# A nanobody against a Pseudomonas DUF3077 protein, mutation by mutation

A tryptophan on one of the target's helices was the landmark of this site, lying among a phenylalanine, a leucine and many acidic side chains. The target was a DUF3077 domain-containing protein from Pseudomonas, possibly just one domain of it, and the binder was a 122-residue nanobody. Every structure and verdict here came from prediction, and no affinity was measured.

Target sequence: MTSIPQNLLDDLRLATEFYDCVAIESKAGHDCVSTGAWRDAEEWLRTAALNLGTHLARKGEVPNA

Starting nanobody: QVQLQESGGGLVQPGGSLRLSCAASGFTFYDYNMYWVRQAPEKGLEWVSTIIENTDTTYYKDSVKGRFTVSRDNAKNTLYLQMNSLKPEDAAQYYCARSDTDDGGKPPMKYRGQGTQVTVSS

Folding the sequences together gives this model.
């Protein structure tokens, strides 16, 4: 039984998928910087990972340790 | 209050077309990235498409590129997904979603509708 909320896992998966798409478009030579897509993809992934990390850190501070 | 309501799903044959709509309210529509995601039975959520705020800039999952077109009408606060050349693997519950903030840096799953079902049967 996982203690990780499903919305955190879903957001991380979706952020990773969008990030991978932007990375592929950038490698193909499309401009992903001036549109803001690269910044948005990086920030979404960072935010999803941080939200998960913050959740795990709070669980580590609760009586289960 | 932020509300998103998907519609336009239905049953189509392989090779058919559907146009999904997502009616949005409670926010300044053009300030936010909008997303289409889908979930097939016994599968996780899957990113399908993104449209970047106030632009024609769109991004698509590779398997739908060239077949699906995301667009929006900012005057009507409505997001669209035109789905052409539909395949059995496209069958899923489709959701539209809004980014948490207008800078695109927050997960969008907090703001999504109830979804609309797309069924492709041969």
């Amino acid at each position: 039984m996982t203690s990780i909320p499903q919305n955190l896992l879903d957001d991380l998966r979706l952020a990773t998928e969008f990030y991978d798409c932007v990375a592929i478009e950038s490698k193909a030579g499309h401009d992903c910087v001036s549109t803001g897509a690269w910044r948005d993809a990086e920030e979404w992934l960072r935010t999803a990972a941080l939200n998960l990390g913050t959740h795990l850190a709070r669980k580590g501070e609760v009586p289960n340790a | 209050q932020v509300q998103l309501q998907e519609s336009g799903g239905g049953l189509v044959q392989p090779g058919g077309s559907l146009r999904l709509s997502c009616a949005a309210s409670g926010f300044t529509f053009y300030d936010y990235n909008m997303y289409w995601v889908r979930q097939a039975p016994e599968k996780g959520l899957e990113w399908v498409s993104t449209i970047i705020e106030n632009t024609d800039t769109t991004y698509y999952k590779d398997s739908v590129k060239g077949r699906f077109t995301v667009s929006r009408d900012n005057a009507k606060n409505t997001l669209y997904l035109q789905m052409n050349s539909l395949k059995p693997e496209d069958a899923a519950q489709y959701y539209c979603a809004r980014s948490d903030t207008d800078d695109g840096g927050k997960p969008p799953m907090k703001y999504r509708g109830q979804g609309t079902q797309v069924t492709v049967s041969s």

Residues were numbered sequentially along each chain, without an antibody scheme. At the start, the nanobody's framework residues Val37, Leu45 and Trp47 gathered around target Leu14. Of its binding loops, CDR1 reached target Asp40 and Trp44, CDR2 covered the surface around target Phe18 and Ala37, and CDR3 ran past target Trp44. Each candidate was made from the baseline, meaning the best design so far, and compared with it.

## The CDR3 prolines and target Trp44

The first candidate combined F29I and P108S. Binder Phe29, in CDR1, had no consistent contact with the target, while Pro108 rested against target Trp44. The pair was predicted to be deleterious, and the starting design remained the baseline. The complex could not be modelled with confidence, so its contacts were unknown. Serine may have loosened a loop that proline held in shape, though F29I could also have contributed.

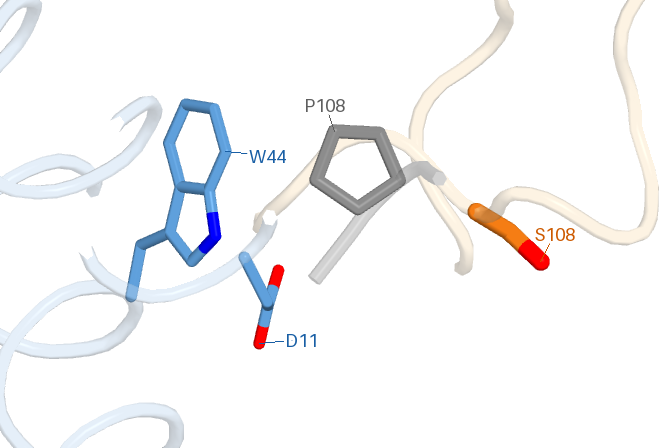
P108S is shown beside target Asp11 and Trp44, with the old side chain gray, the new one orange and target residues blue. Only one of the repeated predictions is pictured each time, with dashes for its possible hydrogen bonds; the discussion ignores those that don't recur across predictions.

## CDR2 and the surface around target Phe18

Y59Q came with G105A. Binder Tyr59 spread across target Phe18, Cys21, Val22, Glu25, Cys32 and Ala37, and Gly105 made a backbone hydrogen bond to target Thr47. Predicted affinity was far lower, and both mutations were dropped. No reliable binding mode emerged, but glutamine would plausibly cover this largely nonpolar patch less well than an aromatic ring.

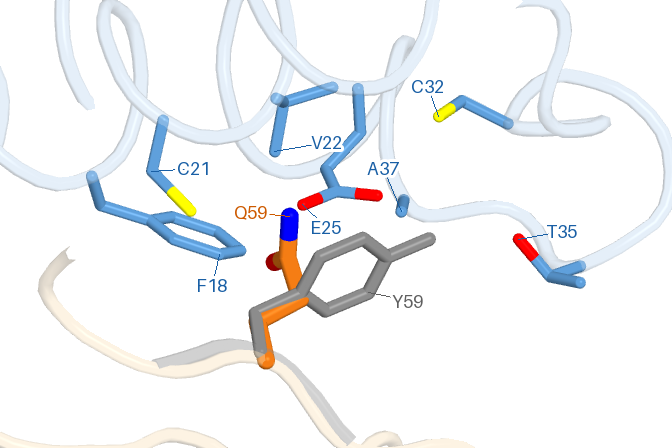
Y59Q is overlaid on the baseline pose, near target Phe18, Cys21, Glu25 and Ala37.

The next candidate carried Y59R and M109K, replacing the same tyrosine and a CDR3 methionine that touched target Leu14. It was expected to hurt greatly and was discarded. Its placement was uncertain. Although the target was acidic, both new positive charges replaced side chains on hydrophobic surface, where shedding water would probably be costly.

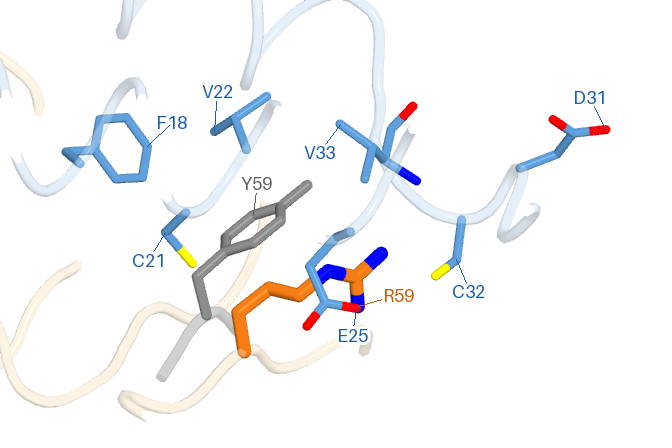
Y59R appears with target residues including Phe18, Cys21, Glu25 and Asp31.

T50I and T57Y changed two CDR2 threonines, which lay against target Phe18 and Thr35, respectively. Together they were predicted to be strongly deleterious, so the baseline stood. There was no trustworthy structure to inspect, but either larger side chain might have crowded the interface.

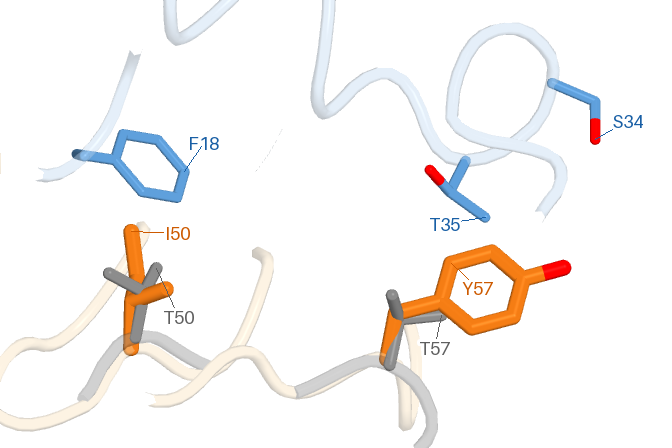
T57Y and T50I are laid onto the baseline pose beside target Phe18, Ser34 and Thr35.

I52W and G105R altered the isoleucine touching target Ala37 and the glycine bonded to target Thr47. Predicted affinity fell sharply, and neither was kept. The nanobody found no dependable position. A rigid indole may have been too bulky at 52, although the arginine's effect could not be separated.

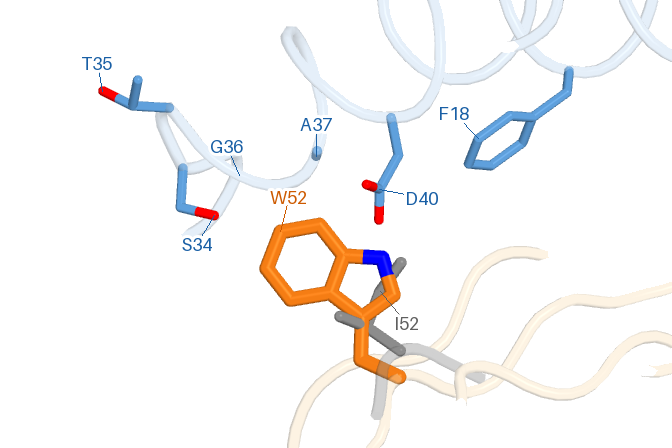
I52W is drawn with target Phe18, Thr35, Gly36, Ala37 and Asp40.

Another candidate joined N33R, T50Q and Y59I. Binder Asn33 had hydrogen-bonded to target Asp40, while Thr50 and Tyr59 shared target Phe18. The combination was expected to hurt badly and was set aside. The model was too uncertain to show whether arginine reached the aspartate, and disturbing both neighbours of the phenylalanine may have outweighed any attraction.

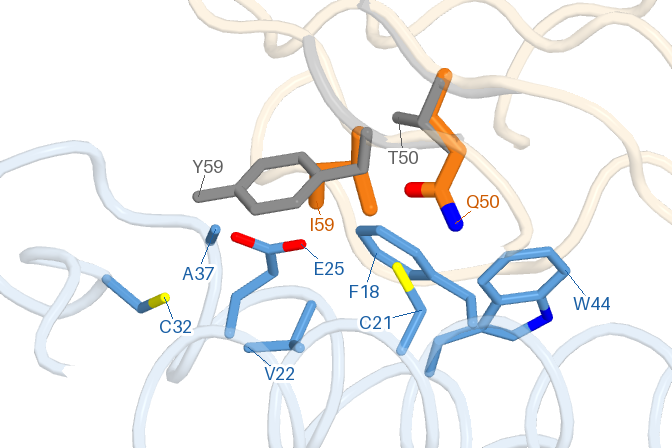
Y59I and T50Q are superimposed on the baseline pose near target Phe18, Cys21, Ala37 and Trp44.

T50Y and M109L changed the binder's contacts with target Phe18 and Leu14. This candidate had much lower predicted affinity and was not retained, nor could it be placed reliably. Since leucine is a fairly conservative replacement for methionine, the large ring at 50 was the likelier cause, though it was not tested alone.

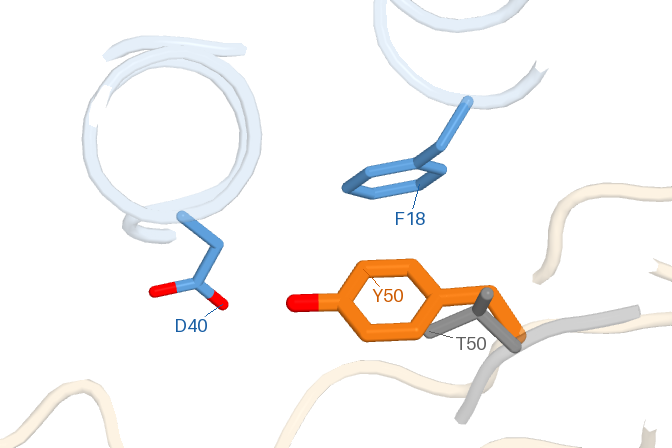
T50Y is shown with target Phe18 and Asp40.

N33R returned alongside T50W and P107R. Binder Asn33 and Thr50 had met target Asp40 and Phe18, and Pro107 had leaned on target Asp11 and Trp44. The set was predicted to be highly deleterious, leaving the baseline unchanged. No convincing complex formed. Every enlargement of binder Thr50 so far had accompanied a large loss, suggesting limited room there.

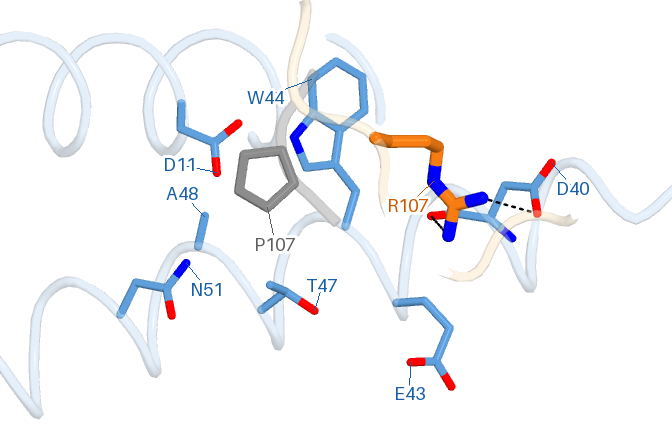
P107R appears among target residues including Asp11, Glu43, Trp44 and Thr47.

## The loops along the Trp44 helix and its neighbours

N33S, G105H and P107N came next. In the baseline, Asn33 bonded to target Asp40, the Gly105 backbone bonded to target Thr47, and Pro107 touched target Asp11 and Trp44. This candidate was predicted to be beneficial and became the baseline. Ser33 kept the hydrogen bond, whereas His105 and Asn107 only grazed the old partners. Between them, the unchanged binder Lys106 gained contact with target Glu43 and Trp44. The loop may have settled into a better fit, but no single mutation could be credited.

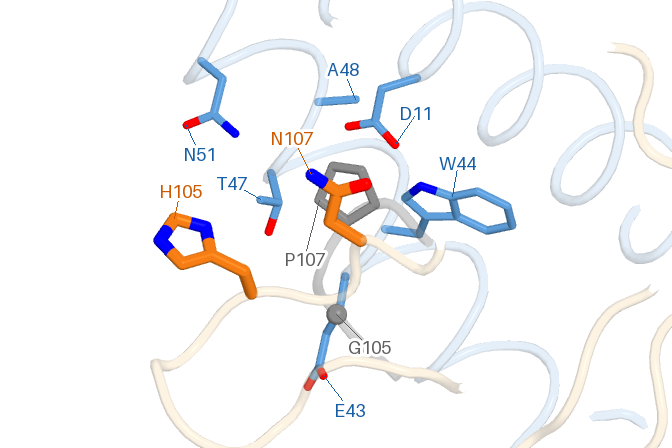
P107N and G105H are shown near target Asp11, Glu43, Trp44 and Thr47.

T50V, Y59W and H105Q were made on this baseline. Binder Thr50 still met target Phe18, Tyr59 covered its broad patch, and His105 brushed target Thr47. Predicted affinity dropped steeply, and the mutations were abandoned. With no credible binding mode, contacts could not explain the loss. Valine is about the size of threonine and tryptophan is aromatic, so preserving those properties was apparently insufficient in this combination.

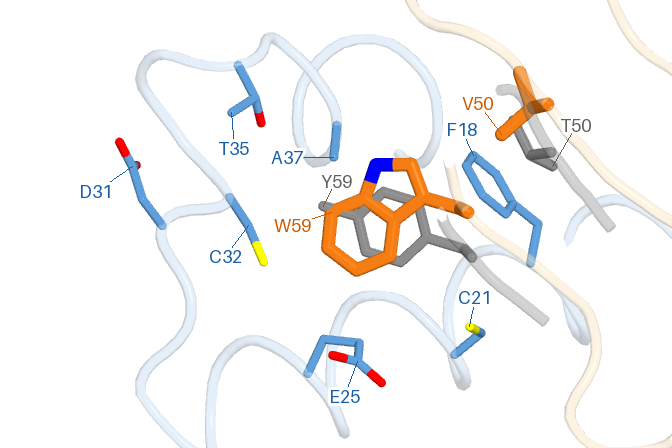
Y59W and T50V are drawn with target residues including Phe18, Cys21, Glu25 and Ala37.

S33R and Y59M replaced the serine bonded to target Asp40 and the tyrosine over target Phe18 and Cys21. They were expected to hurt severely and were not carried forward. The complex was again poorly defined. Methionine may have been a poor substitute for a flat ring, or arginine too long for position 33.

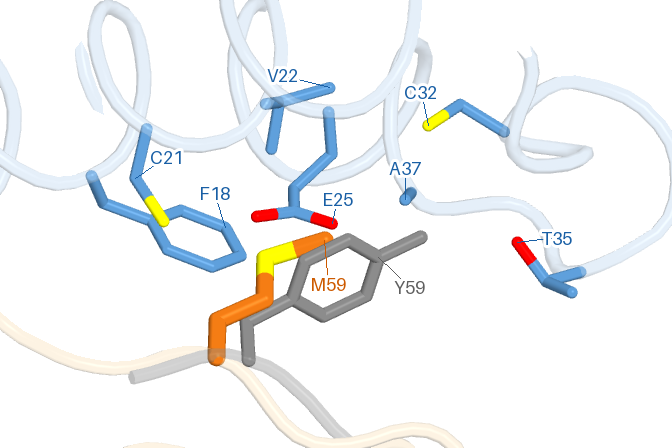
Y59M is shown near target Phe18, Cys21, Val22 and Glu25.

Y35P was paired with K106R. Binder Tyr35 touched both target Phe18 and Trp44, while Lys106 formed a salt bridge with target Asp40 and lay along Glu43 and Trp44. The pair was predicted to be very deleterious, and the baseline held. No new contacts could be trusted. Arginine preserved the charge, so suspicion fell mainly on proline, which removed an aromatic ring and could have distorted the underlying strand.

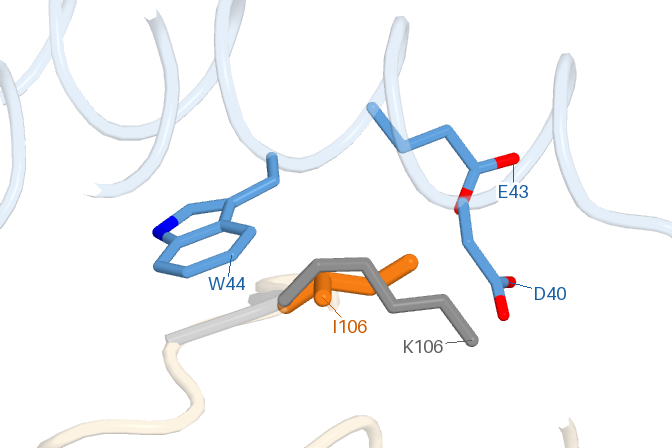
K106R appears beside target Asp40, Glu43 and Trp44.

K106I and M109V changed that lysine and the methionine now touching target Asp11 and Leu14. Predicted affinity was lower, so neither stayed. Ile106 still contacted target Asp40, Glu43 and Trp44 but could not form a salt bridge, and the shorter Val109 reached only target Asp11. Losing either the charge pair or the hydrophobic contact with the leucine could have accounted for the decline.

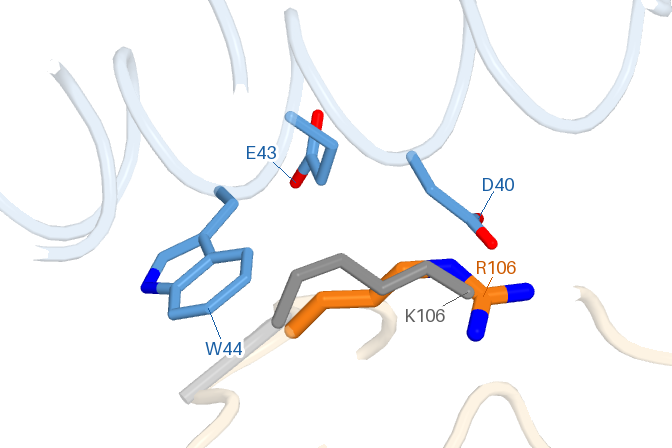
K106I is drawn with target Asp40, Glu43 and Trp44.

Y59H and P108E revisited the tyrosine on the target's Phe18 patch and the proline against its Trp44. The candidate was expected to hurt a great deal and was rejected. Its binding geometry remained unresolved. Histidine offered a smaller, more polar ring, and glutamate brought negative charge toward an acidic surface; either might have been unfavourable.

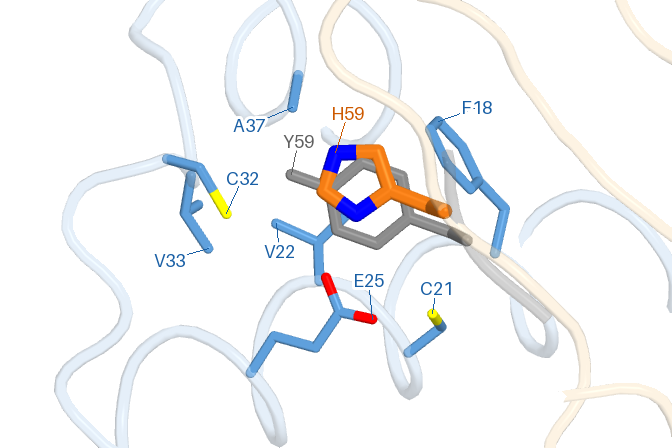
Y59H is shown among target residues including Phe18, Cys21, Glu25 and Cys32.

T57L and M109H replaced the threonine on target Thr35 and the methionine on target Asp11 and Leu14. They were predicted to be deleterious and were left behind. Leu57 kept its contact, but His109 had no lasting partner, and binder Lys106 lost its contact with target Trp44. As with valine, the result suggested that methionine's flexible, nonpolar reach was useful at 109.

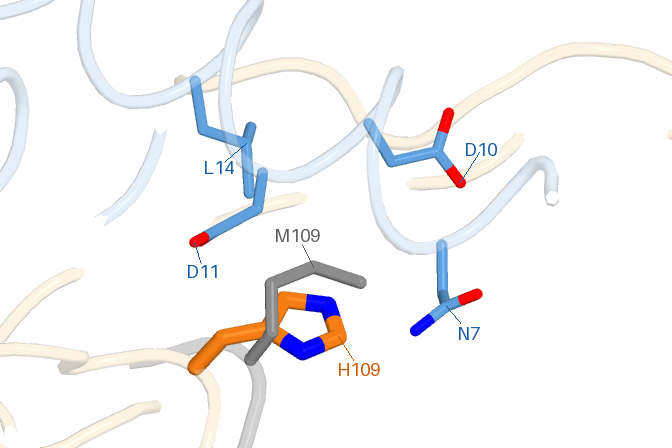
M109H appears with target Asn7, Asp10, Asp11 and Leu14.

S33N restored the original asparagine, together with P108Y. Binder Ser33 had bonded to target Asp40, and Pro108 had rested on target Trp44. Predicted affinity declined, and the baseline was retained. Both new residues kept those interactions, but binder Lys106 again came away from the tryptophan. Tyrosine may have shifted the loop, or the reversion may have undone part of the earlier gain.

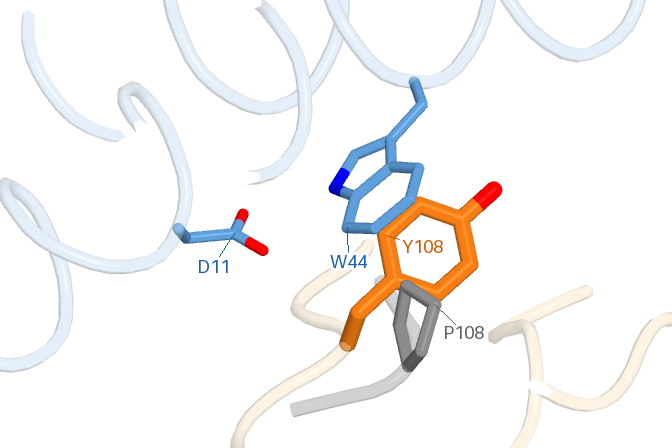
P108Y is shown beside target Asp11 and Trp44.

## Around target Gly36, Ala37 and Asp40

I52M and S99L changed the isoleucine touching target Ala37 and a CDR3 serine with no regular target contact. The pair was expected to help greatly and became the new baseline. Met52 extended across target Gly36, Ala37 and Asp40, and Leu99 met target Asp40 and Trp44. Binder Leu45 gained a backbone hydrogen bond to target Asp10, Tyr59 gained a hydrogen bond to target Thr35, and binder Glu53 no longer sat near the like charge of target Asp40. Contacts from Tyr59 to target Cys32 and from Met109 to target Asp11 were lost. Better filling of the interface and less repulsion probably both contributed, though the mutations' shares were unknown.

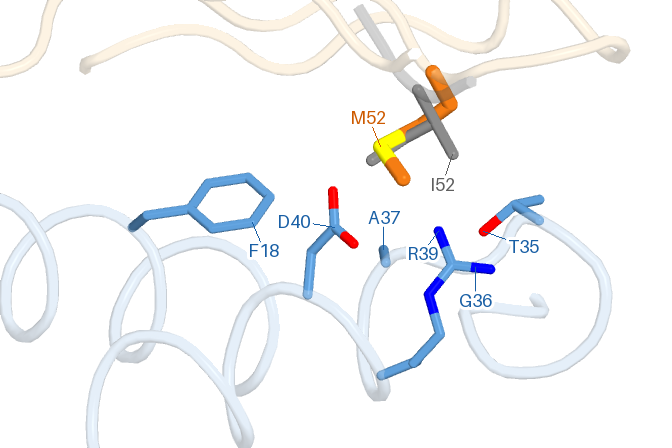
I52M is drawn near target Phe18, Gly36, Ala37, Arg39 and Asp40.

M52F and T55H then replaced that methionine, on target Gly36, Ala37 and Asp40, and a threonine that only skimmed target Thr35. Predicted affinity was far lower, and both were discarded. Phe52 kept the methionine's partners and added target Phe18, while His55 made no stable contact. Binder Tyr59 lost its bond to target Thr35, and Lys106 gained a backbone hydrogen bond to target Asn51. These contacts did not readily explain so large a loss, but, as with tryptophan, a rigid ring may have fitted poorly at 52.

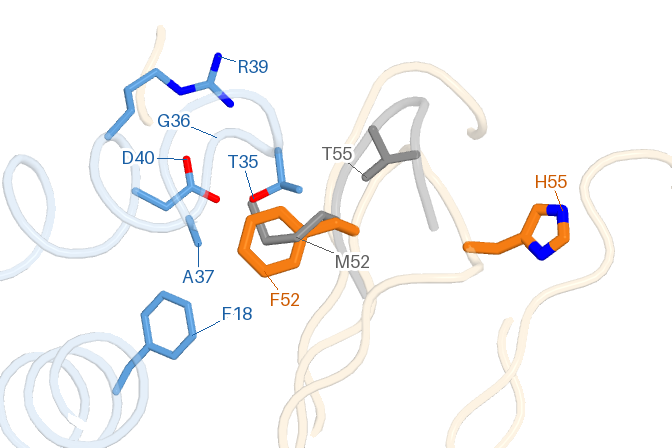
M52F and T55H appear with target Phe18, Thr35, Gly36, Ala37 and Asp40.

S33A was combined with H105Y. Binder Ser33 hydrogen-bonded to target Asp40, and His105, in this baseline, made a backbone hydrogen bond to target Asn51. The candidate was predicted to be beneficial, and both mutations were kept. Ala33 hardly reached the aspartate and Tyr105 had no persistent target contact, while binder Lys106 took up a backbone bond to target Asn51. Met52 lost its contact with target Asp40, and Tyr59 its bond to target Thr35. The contacts left the gain unexplained, though a hydrogen bond from position 33 appeared dispensable.

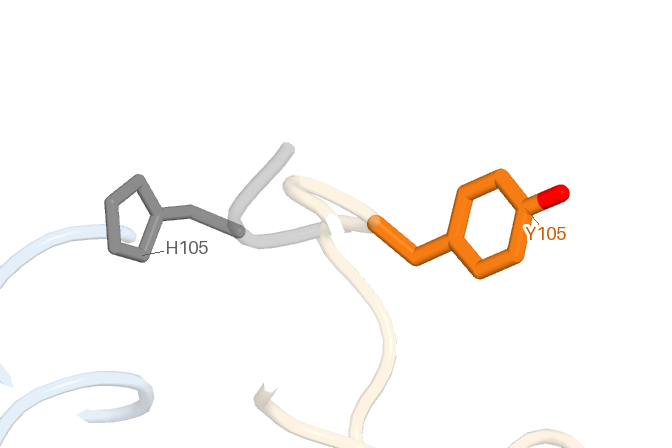
H105Y is shown with the previous binder laid onto the new pose and no target residue close enough to draw.

## The whole interface

That candidate was the best design overall. It differed from the start by N33A, I52M, S99L, G105Y and P107N, with much higher predicted affinity and a confidently modelled interface.

Final nanobody: QVQLQESGGGLVQPGGSLRLSCAASGFTFYDYAMYWVRQAPEKGLEWVSTIMENTDTTYYKDSVKGRFTVSRDNAKNTLYLQMNSLKPEDAAQYYCARLDTDDGYKNPMKYRGQGTQVTVSS

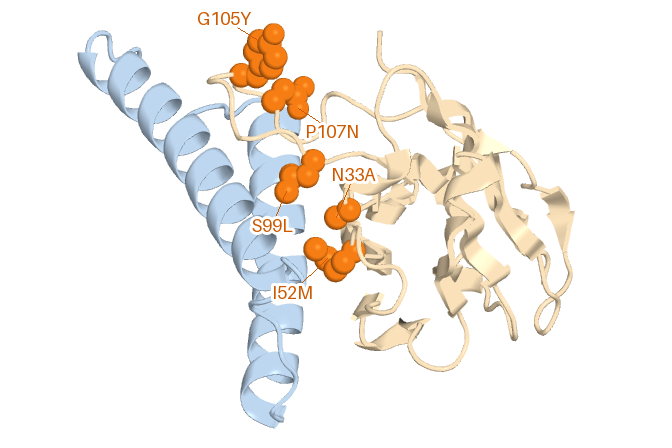
The final complex is shown with the target pale blue, the binder pale orange and side chains that differ from the start as orange spheres.

The predictions favoured a binder that covered the target's Leu14, Phe18 and Trp44 with nonpolar and aromatic side chains. Binder Val37, Leu45 and Trp47, which were never mutated, covered the leucine. Trp47, Thr50 and Tyr59 met the phenylalanine, and Tyr35 bridged from there to the tryptophan, which Leu99, Pro108 and, in the final model, Met109 also touched. Polar pairs completed the interface: binder Lys61 and Lys65 with target Glu17 and Glu25, Glu53 with target Arg39, Tyr35 with target Asp40, and Thr101 with target Glu43.

Because mutations always came in groups, preferences at single positions remained inferences. On the binder, the predictions favoured tyrosine at 35 and 59, threonine at 50, lysine at 106, proline at 108 and methionine at 109, along with a small residue at 33, flexible methionine at 52 and nonpolar leucine at 99. Positions 105 and 107 accepted some change. The predictions argued against replacing Tyr59, enlarging Thr50, putting an aromatic ring at 52, or adding positive charge over the hydrophobic centre merely because the target was acidic.